Client: The site on this Burkholderiaceae zinc finger Ogr/Delta-type domain-containing protein mixes exposed hydrophobic side chains with closely spaced acids and bases. How does an antibody Fv cover the greasy parts while accommodating both charges?

The target is: MKEKQESCPLCGSQAAARTRQGSYGQWVLYACDNPQCGPVEISTKARRSLREPARQAELRALARSSREHGKVPRVGFDGPRGELYVEFD

The starting Fv is: VH: EVQLVQSGAEVKKPGESLKISCKGSGYDFLYFRIGWVRQMPGKGLEWMGIIFPIFSDTRYSPSFQGQVTISADKSITTAYLQWSSLKASDTAMYYCARVKYFRYSPAFDLWGQGTLVTVSS VL: DIVMTQTPLSSPVTLGQPASISCRSSQSLVDNEGSTFLSWLQQRPGQPPRLLIYEASNRFSGVPDRFSGSGAGTDFTLKISRVEAEDVGVYYCMQTLSPPDTFGGGTKVEIK

The predicted pose of the binder on its target:
């Protein structure tokens, strides 16, 4: 498992990033510690769809709230339906 | 308990407006889509559309585009289905249902009890 | 729109005997990664639908093992190995691959 410093897709802060391979492509866990954000796992496909600032803002709030409850949200993209989704583990 | 609770039955006249509700509780409401499904008397199920509450993103079936409005109020974990002017043909049972992704495949895993809407003169 | 065709329309069955419901889609419900976007719902008389099977063959939590789903591509089957009185109702297949989501016309299972 490779760990790199990358910009968090939600807030732009530098975060430790770990990539994993899944059956539906790559997922990156961003261990964001920005107080206005939090850890989040995002698929490479979903990241391409998260360029809208309003969506980034909503997901920052999600990540912050999830951190307060000890959860890491996973943001995926349903290619056939063309839709973002969120799940937790 | 994880549930969707819908507002009570409605008896309306043609031309009246209506907003029915679907309140989610016992789970993280913002993170699951809510779909609306119509069942006309004695008929099957029809997908009307969905909302993703965190983004307020909506998608409508072409058959219902422009006929209804789907919305949500995140602060009270409630989704809505709304008509500006009801028709007698809107008489039906209306269900809300939660979408869950089982890995990458979505399914409607949780259903409200239904709201019967009767529109007659 | 993906058309979902169910047969039979009605399935009267002797208690304790098997029932089999067929669902055919107008296009494949399997994506390039092997996921299947088909589910089965049960609607008992006077009740809302409930999820039985997701991804064509996986039983949802709390669903008895007498229910099984199979199929791939465009042809899917729901089987009830031994019909019980509580299994009376209407069964729907549903695709969630491509909006609008669409349902089969329903199959009524009843005890004869």
């Amino acid at each position: 498992m490779k760990e790199k410093q990358e910009s968090c897709p939600l807030c732009g802060s530098q975060a430790a990033a770990r990539t994993r391979q899944g059956s539906y492509g790559q997922w990156v866990l961003y261990a964001c510690d920005n107080p206005q954000c939090g850890p989040v796992e995002i698929s490479t496909k979903a990241r391409r769809s998260l360029r809208e600032p309003a969506r980034q803002a909503e997901l920052r709030a999600l990540a912050r709230s999830s951190r307060e409850h000890g959860k890491v949200p996973r943001v995926g993209f349903d290619g056939p339906r063309g839709e973002l989704y969120v799940e937790f583990d | 308990e994880v549930q969707l609770v819908q507002s009570g039955a409605e008896v309306k006249k043609p031309g009246e407006s209506l907003k029915i509700s679907c309140k989610g509780s016992g789970y993280d409401f913002l993170y699951f889509r809510i779909g609306w499904v119509r069942q006309m008397p004695g008929k099957g199920l029809e997908w009307m559309g969905i909302i993703f509450p965190i983004f307020s993103d909506t998608r409508y079936s072409p058959s219902f585009q422009g006929q209804v409005t789907i919305s949500a109020d995140k602060s009270i974990t409630t989704a809505y289905l709304q008509w500006s002017s009801l028709k007698a043909s809107d008489t039906a049972m209306y269900y809300c249902a939660r979408v869950k992704y089982f890995r990458y495949s979505p399914a409607f895993d949780l259903w409200g009890q239904g709201t019967l809407v009767t529109v007659s003169s | 729109d993906i058309v979902m065709t169910q047969t039979p329309l009605s399935s009267p069955v002797t208690l304790g005997q098997p029932a089999s419901i067929s669902c055919r889609s107008s296009q494949s419900l399997v994506d390039n990664e092997g996921s299947t976007f088909l589910s089965w719902l049960q609607q008992r008389p006077g009740q809302p639908p409930r999820l039985l099977i997701y991804e064509a063959s996986n039983r949802f939590s709390g669903v008895p093992d007498r229910f099984s789903g199979s199929g791939a591509g465009t042809d899917f089957t729901l089987k009830i190995s031994r019909v019980e009185a509580e299994d009376v109702g209407v069964y729907y297949c549903m695709q969630t691959l491509s909006p609008p989501d669409t349902f089969g016309g329903g199959t009524k299972v009843e005890i004869k």

Consultant: All structures and binding outcomes here come from computation, not measurement. H: and L: mark the binder's heavy and light chains, and target residues have no prefix. Numbering runs sequentially along each chain. Each round is compared with the parent sequence, the best design so far.

Client: Would L:F37D outcompete the parent sequence for the target?

Consultant: No, it is predicted to lose heavily. L:F37 only grazes P80, and the variant has no reliable pose to inspect. A new carboxylate near D78 may bring repulsion.

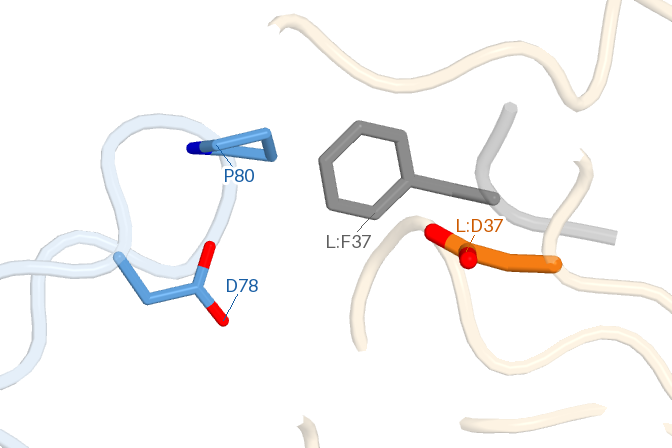
L:F37D near D78 and P80, with the old side chain gray, the new one orange and target residues blue. These views use one predicted model apiece and draw its polar contacts as dashes; a bond that most other predictions lack is treated as absent in the text.

Client: How would H:R59L change engagement with the target?

Consultant: It weakens predicted engagement. H:R59 forms a salt bridge with E83 and a hydrogen bond to the R81 backbone. The variant's placement is uncertain, but a leucine side chain can supply neither.

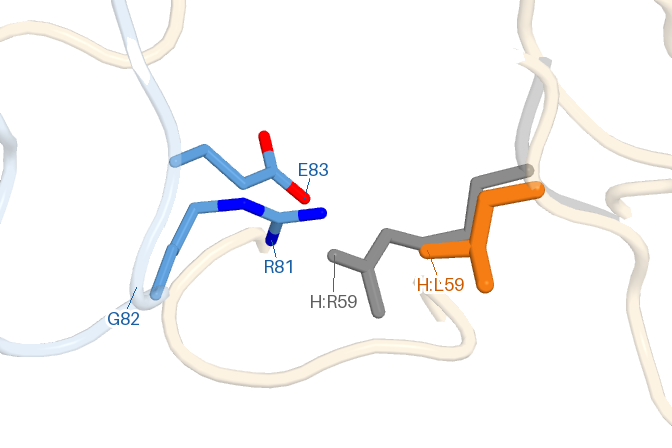
H:R59L beside R81, G82 and E83.

Client: Does H:R33Q reduce binding?

Consultant: Yes, predicted binding falls. H:R33 lies against E83, pairs with its charge and hydrogen-bonds to the L84 backbone. Glutamine's contacts are unresolved; it can donate hydrogen bonds, but probably lacks the necessary charge and reach.

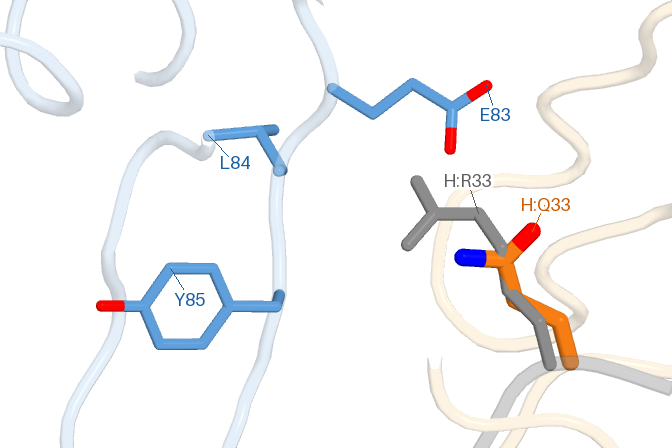
H:R33Q beside E83, L84 and Y85.

Client: Does H:R33F make this a better binder?

Consultant: No, a far worse one is predicted, with no dependable pose. Phenylalanine offers neither the E83 salt bridge nor the L84 hydrogen bond, and its rigid ring may fit this polar spot poorly.

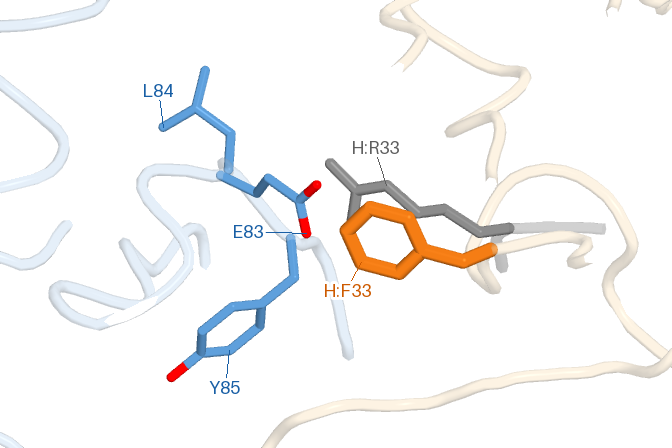
H:R33F with E83, L84 and Y85.

Client: Rank H:R59W against the parent sequence: which binds more strongly?

Consultant: The parent sequence is expected to. The variant cannot be placed confidently, but tryptophan's broad, neutral ring apparently fails to replace arginine's bonds to E83 and R81.

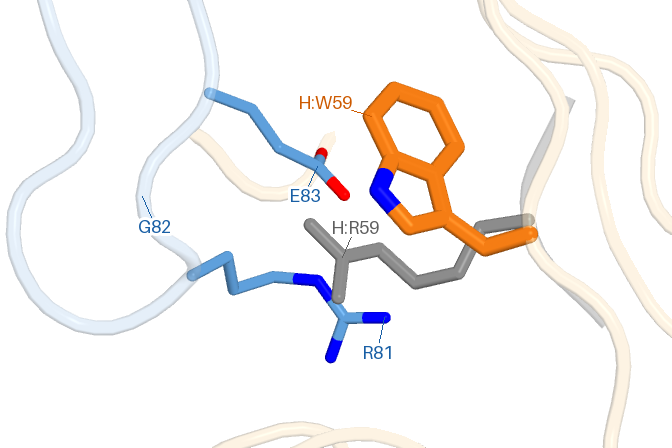
H:R59W near R81, G82 and E83.

Client: Tell me whether H:R59I leaves binding better or worse.

Consultant: Worse, by prediction, and again the pose is unsettled. Three uncharged replacements of different shapes all lose, suggesting that arginine's polar bonds to E83 and R81 matter in this parent sequence.

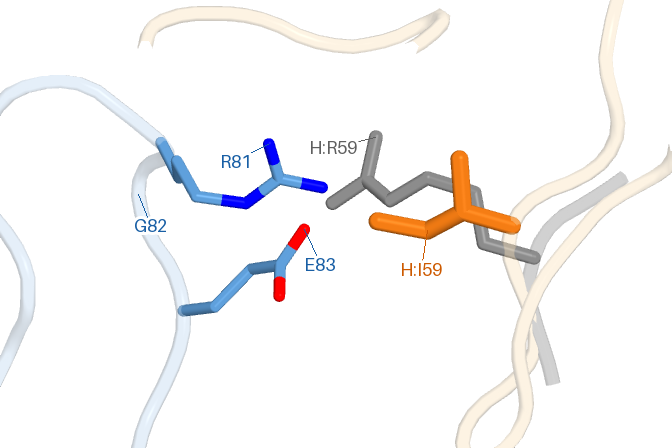
H:R59I with R81, G82 and E83.

Client: Would H:Y104G outcompete the parent sequence?

Consultant: Yes, by a wide predicted margin, and it becomes the parent sequence. This CDR-H3 tyrosine rests on Y24, whereas glycine only brushes Y24, Y85 and E87. Those contacts don't explain the gain; perhaps removing bulk or freeing the backbone lets the loop settle.

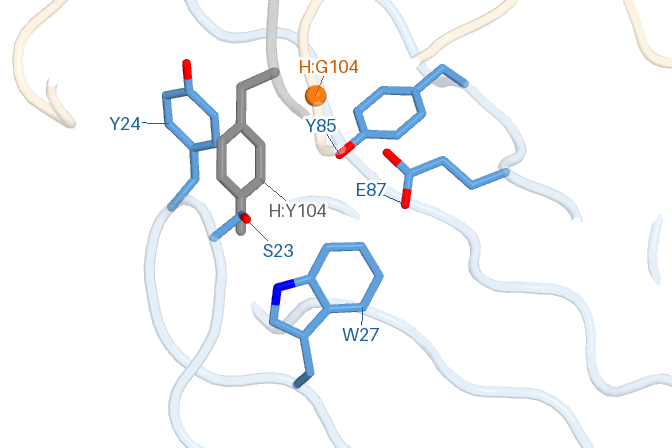
H:Y104G among S23, Y24, W27, Y85 and E87.

Client: How would L:S98Y change engagement?

Consultant: Modelled engagement is essentially unchanged, so serine stays. It has no persistent target contact from CDR-L3, while tyrosine reaches P80. An added contact need not add affinity.

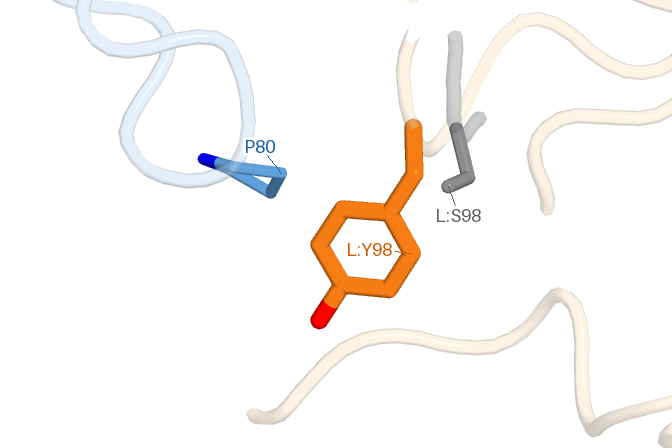
L:S98Y beside P80.

Client: Does H:Y101R reduce binding?

Consultant: Yes, sharply in the prediction. H:Y101 in CDR-H3 hydrogen-bonds to D78 and sits against D78 and Y85. Arginine yields no trustworthy pose, suggesting that a complementary charge cannot stand in for the ring and hydroxyl.

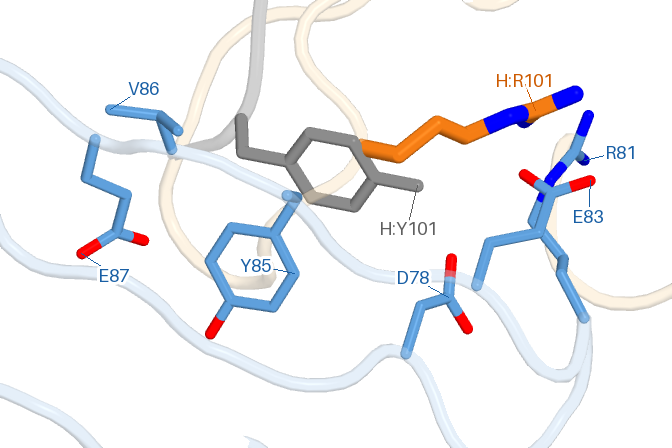
H:Y101R laid onto the earlier design's pose, near D78, R81, E83 and Y85.

Client: Does H:G104N make a better binder?

Consultant: No, a worse one, as computed. Glycine's light touches on Y24, Y85 and E87 give way to no lasting contact. With tyrosine also inferior, this position seems to favor smallness or flexibility.

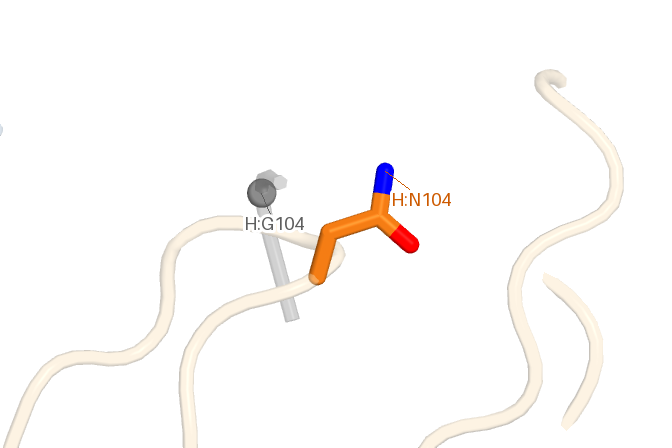
H:G104N, with the old binder laid onto the new pose.

Client: Rank L:P99Y against the parent sequence.

Consultant: The variant is predicted to bind more strongly and is carried forward. Proline in CDR-L3 simply leans on R81; tyrosine packs against and hydrogen-bonds to both R81 and E83, which plausibly explains the gain. L:F37 also settles onto P80, although H:R59 loses its bond to the R81 backbone.

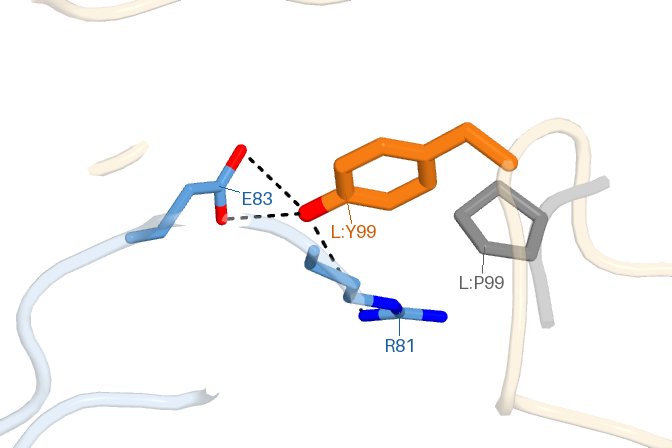
L:P99Y beside R81 and E83.

Client: Does H:F52L leave binding better or worse?

Consultant: Worse, in the model. The CDR-H2 phenylalanine covers Y85 and V86, while leucine scarcely reaches L84. H:F55 leaves L84, and the links from L:E33 to K45 and L:S35 to Y24 disappear. New hydrogen bonds to R81 and E87 elsewhere apparently cannot make up for the lost packing.

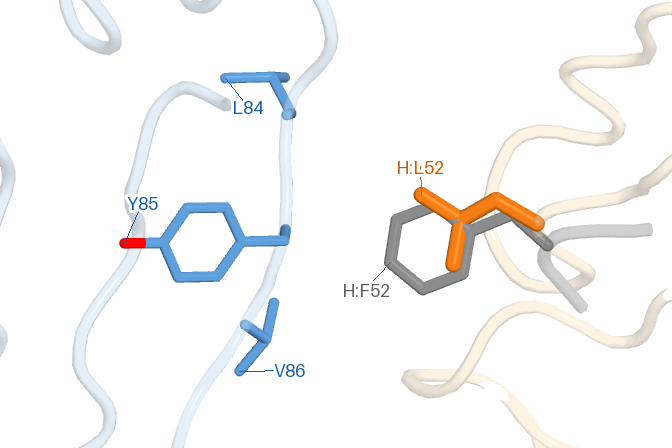
H:F52L near L84, Y85 and V86.

Client: Would H:I54R outcompete the parent sequence?

Consultant: No, it is expected to lose badly. Isoleucine in CDR-H2 rests against E58 on a target helix. Arginine forms no salt bridge there and merely skims L62. Although H:R103 gains contact with Y24, L:D31 loses its hydrogen bond there, H:F52 leaves Y85 and H:F55 leaves L84. The long, charged side chain probably disrupts a hydrophobic cluster.

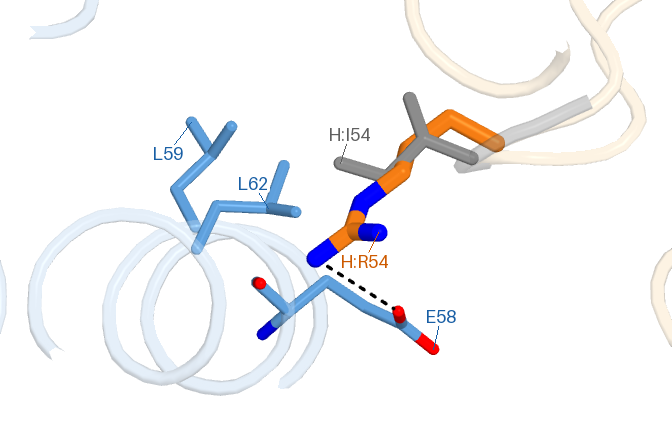
H:I54R beside E58, L59 and L62.

Client: How would H:P106E change engagement?

Consultant: It greatly weakens predicted engagement. This CDR-H3 proline lightly touches D78 and R81. Glutamate pairs with R81 but also sits close to the negative D78, while H:Y101 loses its hold on D78 and L:E33 its bridge to K45. Repulsion and the loss of proline's rigidity may outweigh the new pairing.

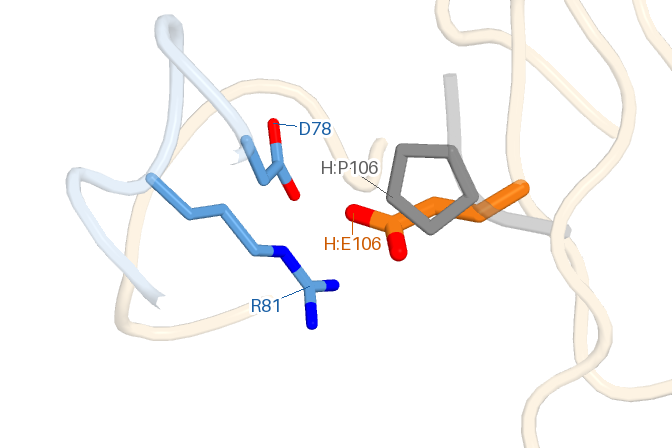
H:P106E with D78 and R81.

Client: Does L:D31K reduce binding?

Consultant: No, computed binding holds about level, and the parent sequence stays. Lysine in CDR-L1 keeps aspartate's contact with P80 but gives up its packing and hydrogen bond with Y24. The L:E33 bridge to K45 also goes, while H:R103 gains packing on Y24, perhaps compensating.

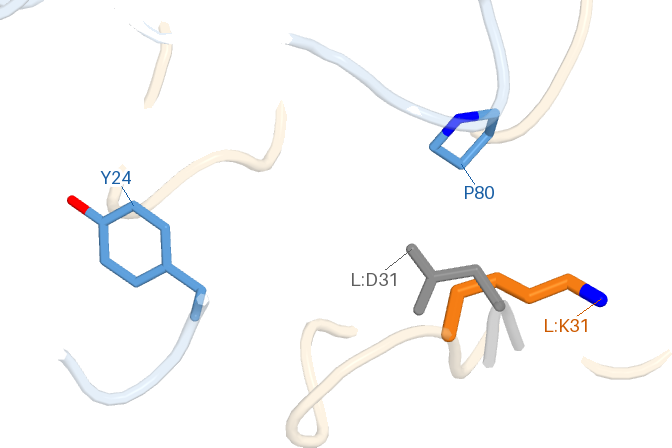
L:D31K near Y24 and P80.

Client: Does L:F37R make a better binder?

Consultant: Yes, the prediction says so, and it joins the parent sequence. Arginine in CDR-L1 preserves the P80 packing and adds a salt bridge to D78, apparently worth its proximity to the positive R81. That fits aspartate's poor showing here. The CDR-H3 backbone also gains hydrogen bonds to S23 and E87, while other CDR-L1 residues shed contacts with P80, K45 and Y24.

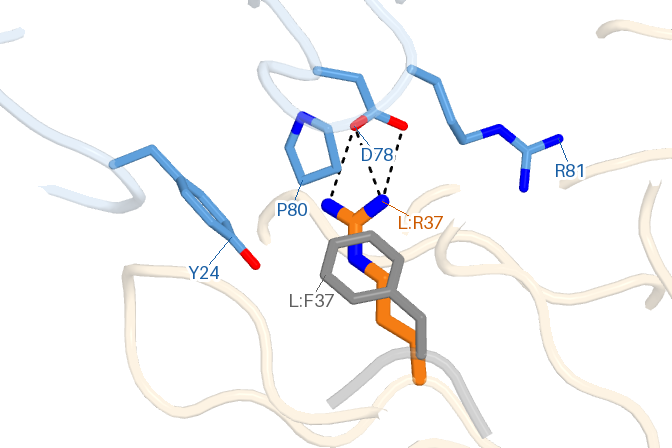
L:F37R among Y24, D78, P80 and R81.

Client: Which binds more strongly, H:D28L or the parent sequence?

Consultant: The variant appears stronger in the model and is kept. Aspartate in CDR-H1 contacts only F88; leucine lies against H69, K71 and F88. H:Y31 adds a hydrogen bond to S66 and packing on P73, and H:I54 meets L62. A nonpolar side chain is probably easier to bury here than a carboxylate.

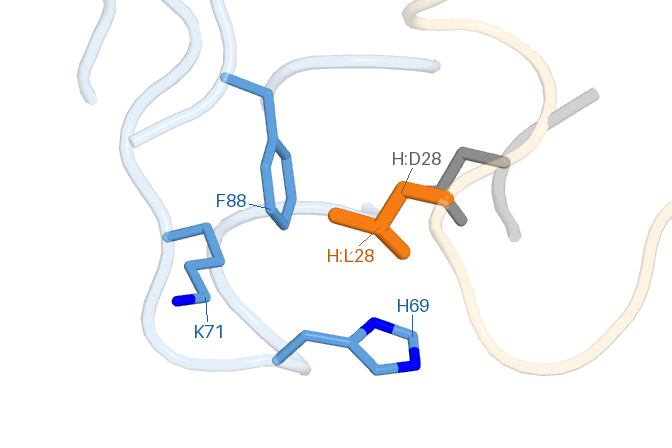
H:D28L beside H69, K71 and F88.

Client: Tell me whether L:D101R leaves binding better or worse.

Consultant: Worse, as modelled. The CDR-L3 aspartate forms a salt bridge with R81, whereas arginine only grazes D78 and E83. L:T96 loses its backbone hydrogen bond to R81, and L:R37 leaves P80, though it also escapes R81's like charge. R81 seems to need its acidic partner.

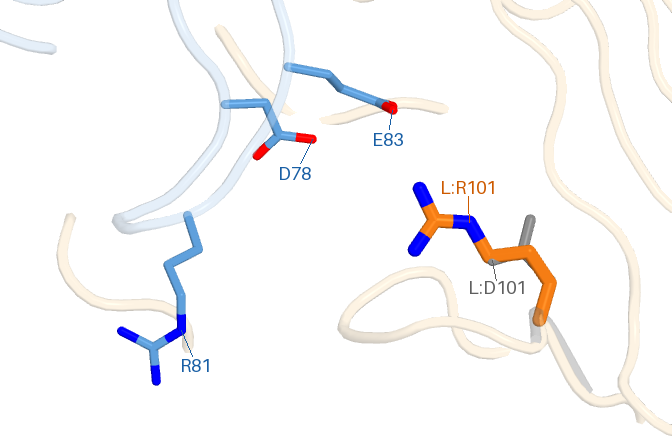
L:D101R near D78, R81 and E83.

Client: Which design comes out best overall?

Consultant: H:D28L+H:Y104G+L:F37R+L:P99Y, which is predicted to bind far better than the start and has a confidently modelled interface.

Its sequence is: VH: EVQLVQSGAEVKKPGESLKISCKGSGYLFLYFRIGWVRQMPGKGLEWMGIIFPIFSDTRYSPSFQGQVTISADKSITTAYLQWSSLKASDTAMYYCARVKYFRGSPAFDLWGQGTLVTVSS VL: DIVMTQTPLSSPVTLGQPASISCRSSQSLVDNEGSTRLSWLQQRPGQPPRLLIYEASNRFSGVPDRFSGSGAGTDFTLKISRVEAEDVGVYYCMQTLSYPDTFGGGTKVEIK

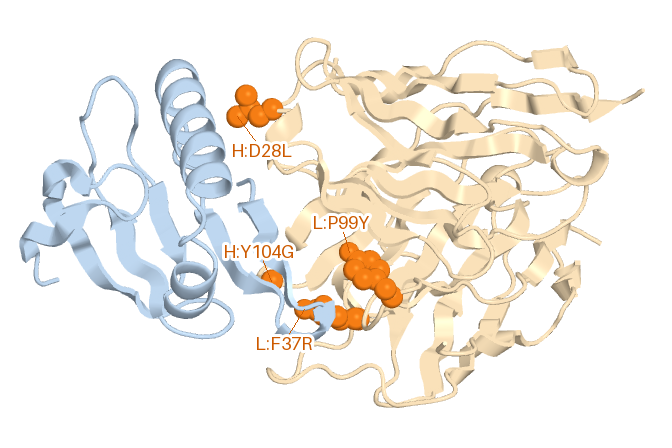
The final complex, with the target pale blue, the binder pale orange and side chains that differ from the start as orange spheres.

Client: What does this target want from a binder?

Consultant: The predictions favor precisely placed partners around D78, R81 and E83: arginine at L:37 and tyrosine at H:101 for D78, aspartate at L:101 for R81, arginine at H:33 for E83, and tyrosine at L:99 spanning R81 and E83. Arginine is also preferred at H:59 in the starting design, though it shows no steady contact in the final one.

Over the neighboring helices and strand, they favor hydrophobic cover from leucine at H:28, isoleucine at H:54 and phenylalanine at H:52, alongside the untested H:Y31 and H:F55. At H:104, they favor glycine.

They disfavor acids near D78 at L:37 or H:106, larger side chains at H:104, stripping charged partners from R81 or E83, and trading a well-packed residue for arginine merely because a target acid lies nearby.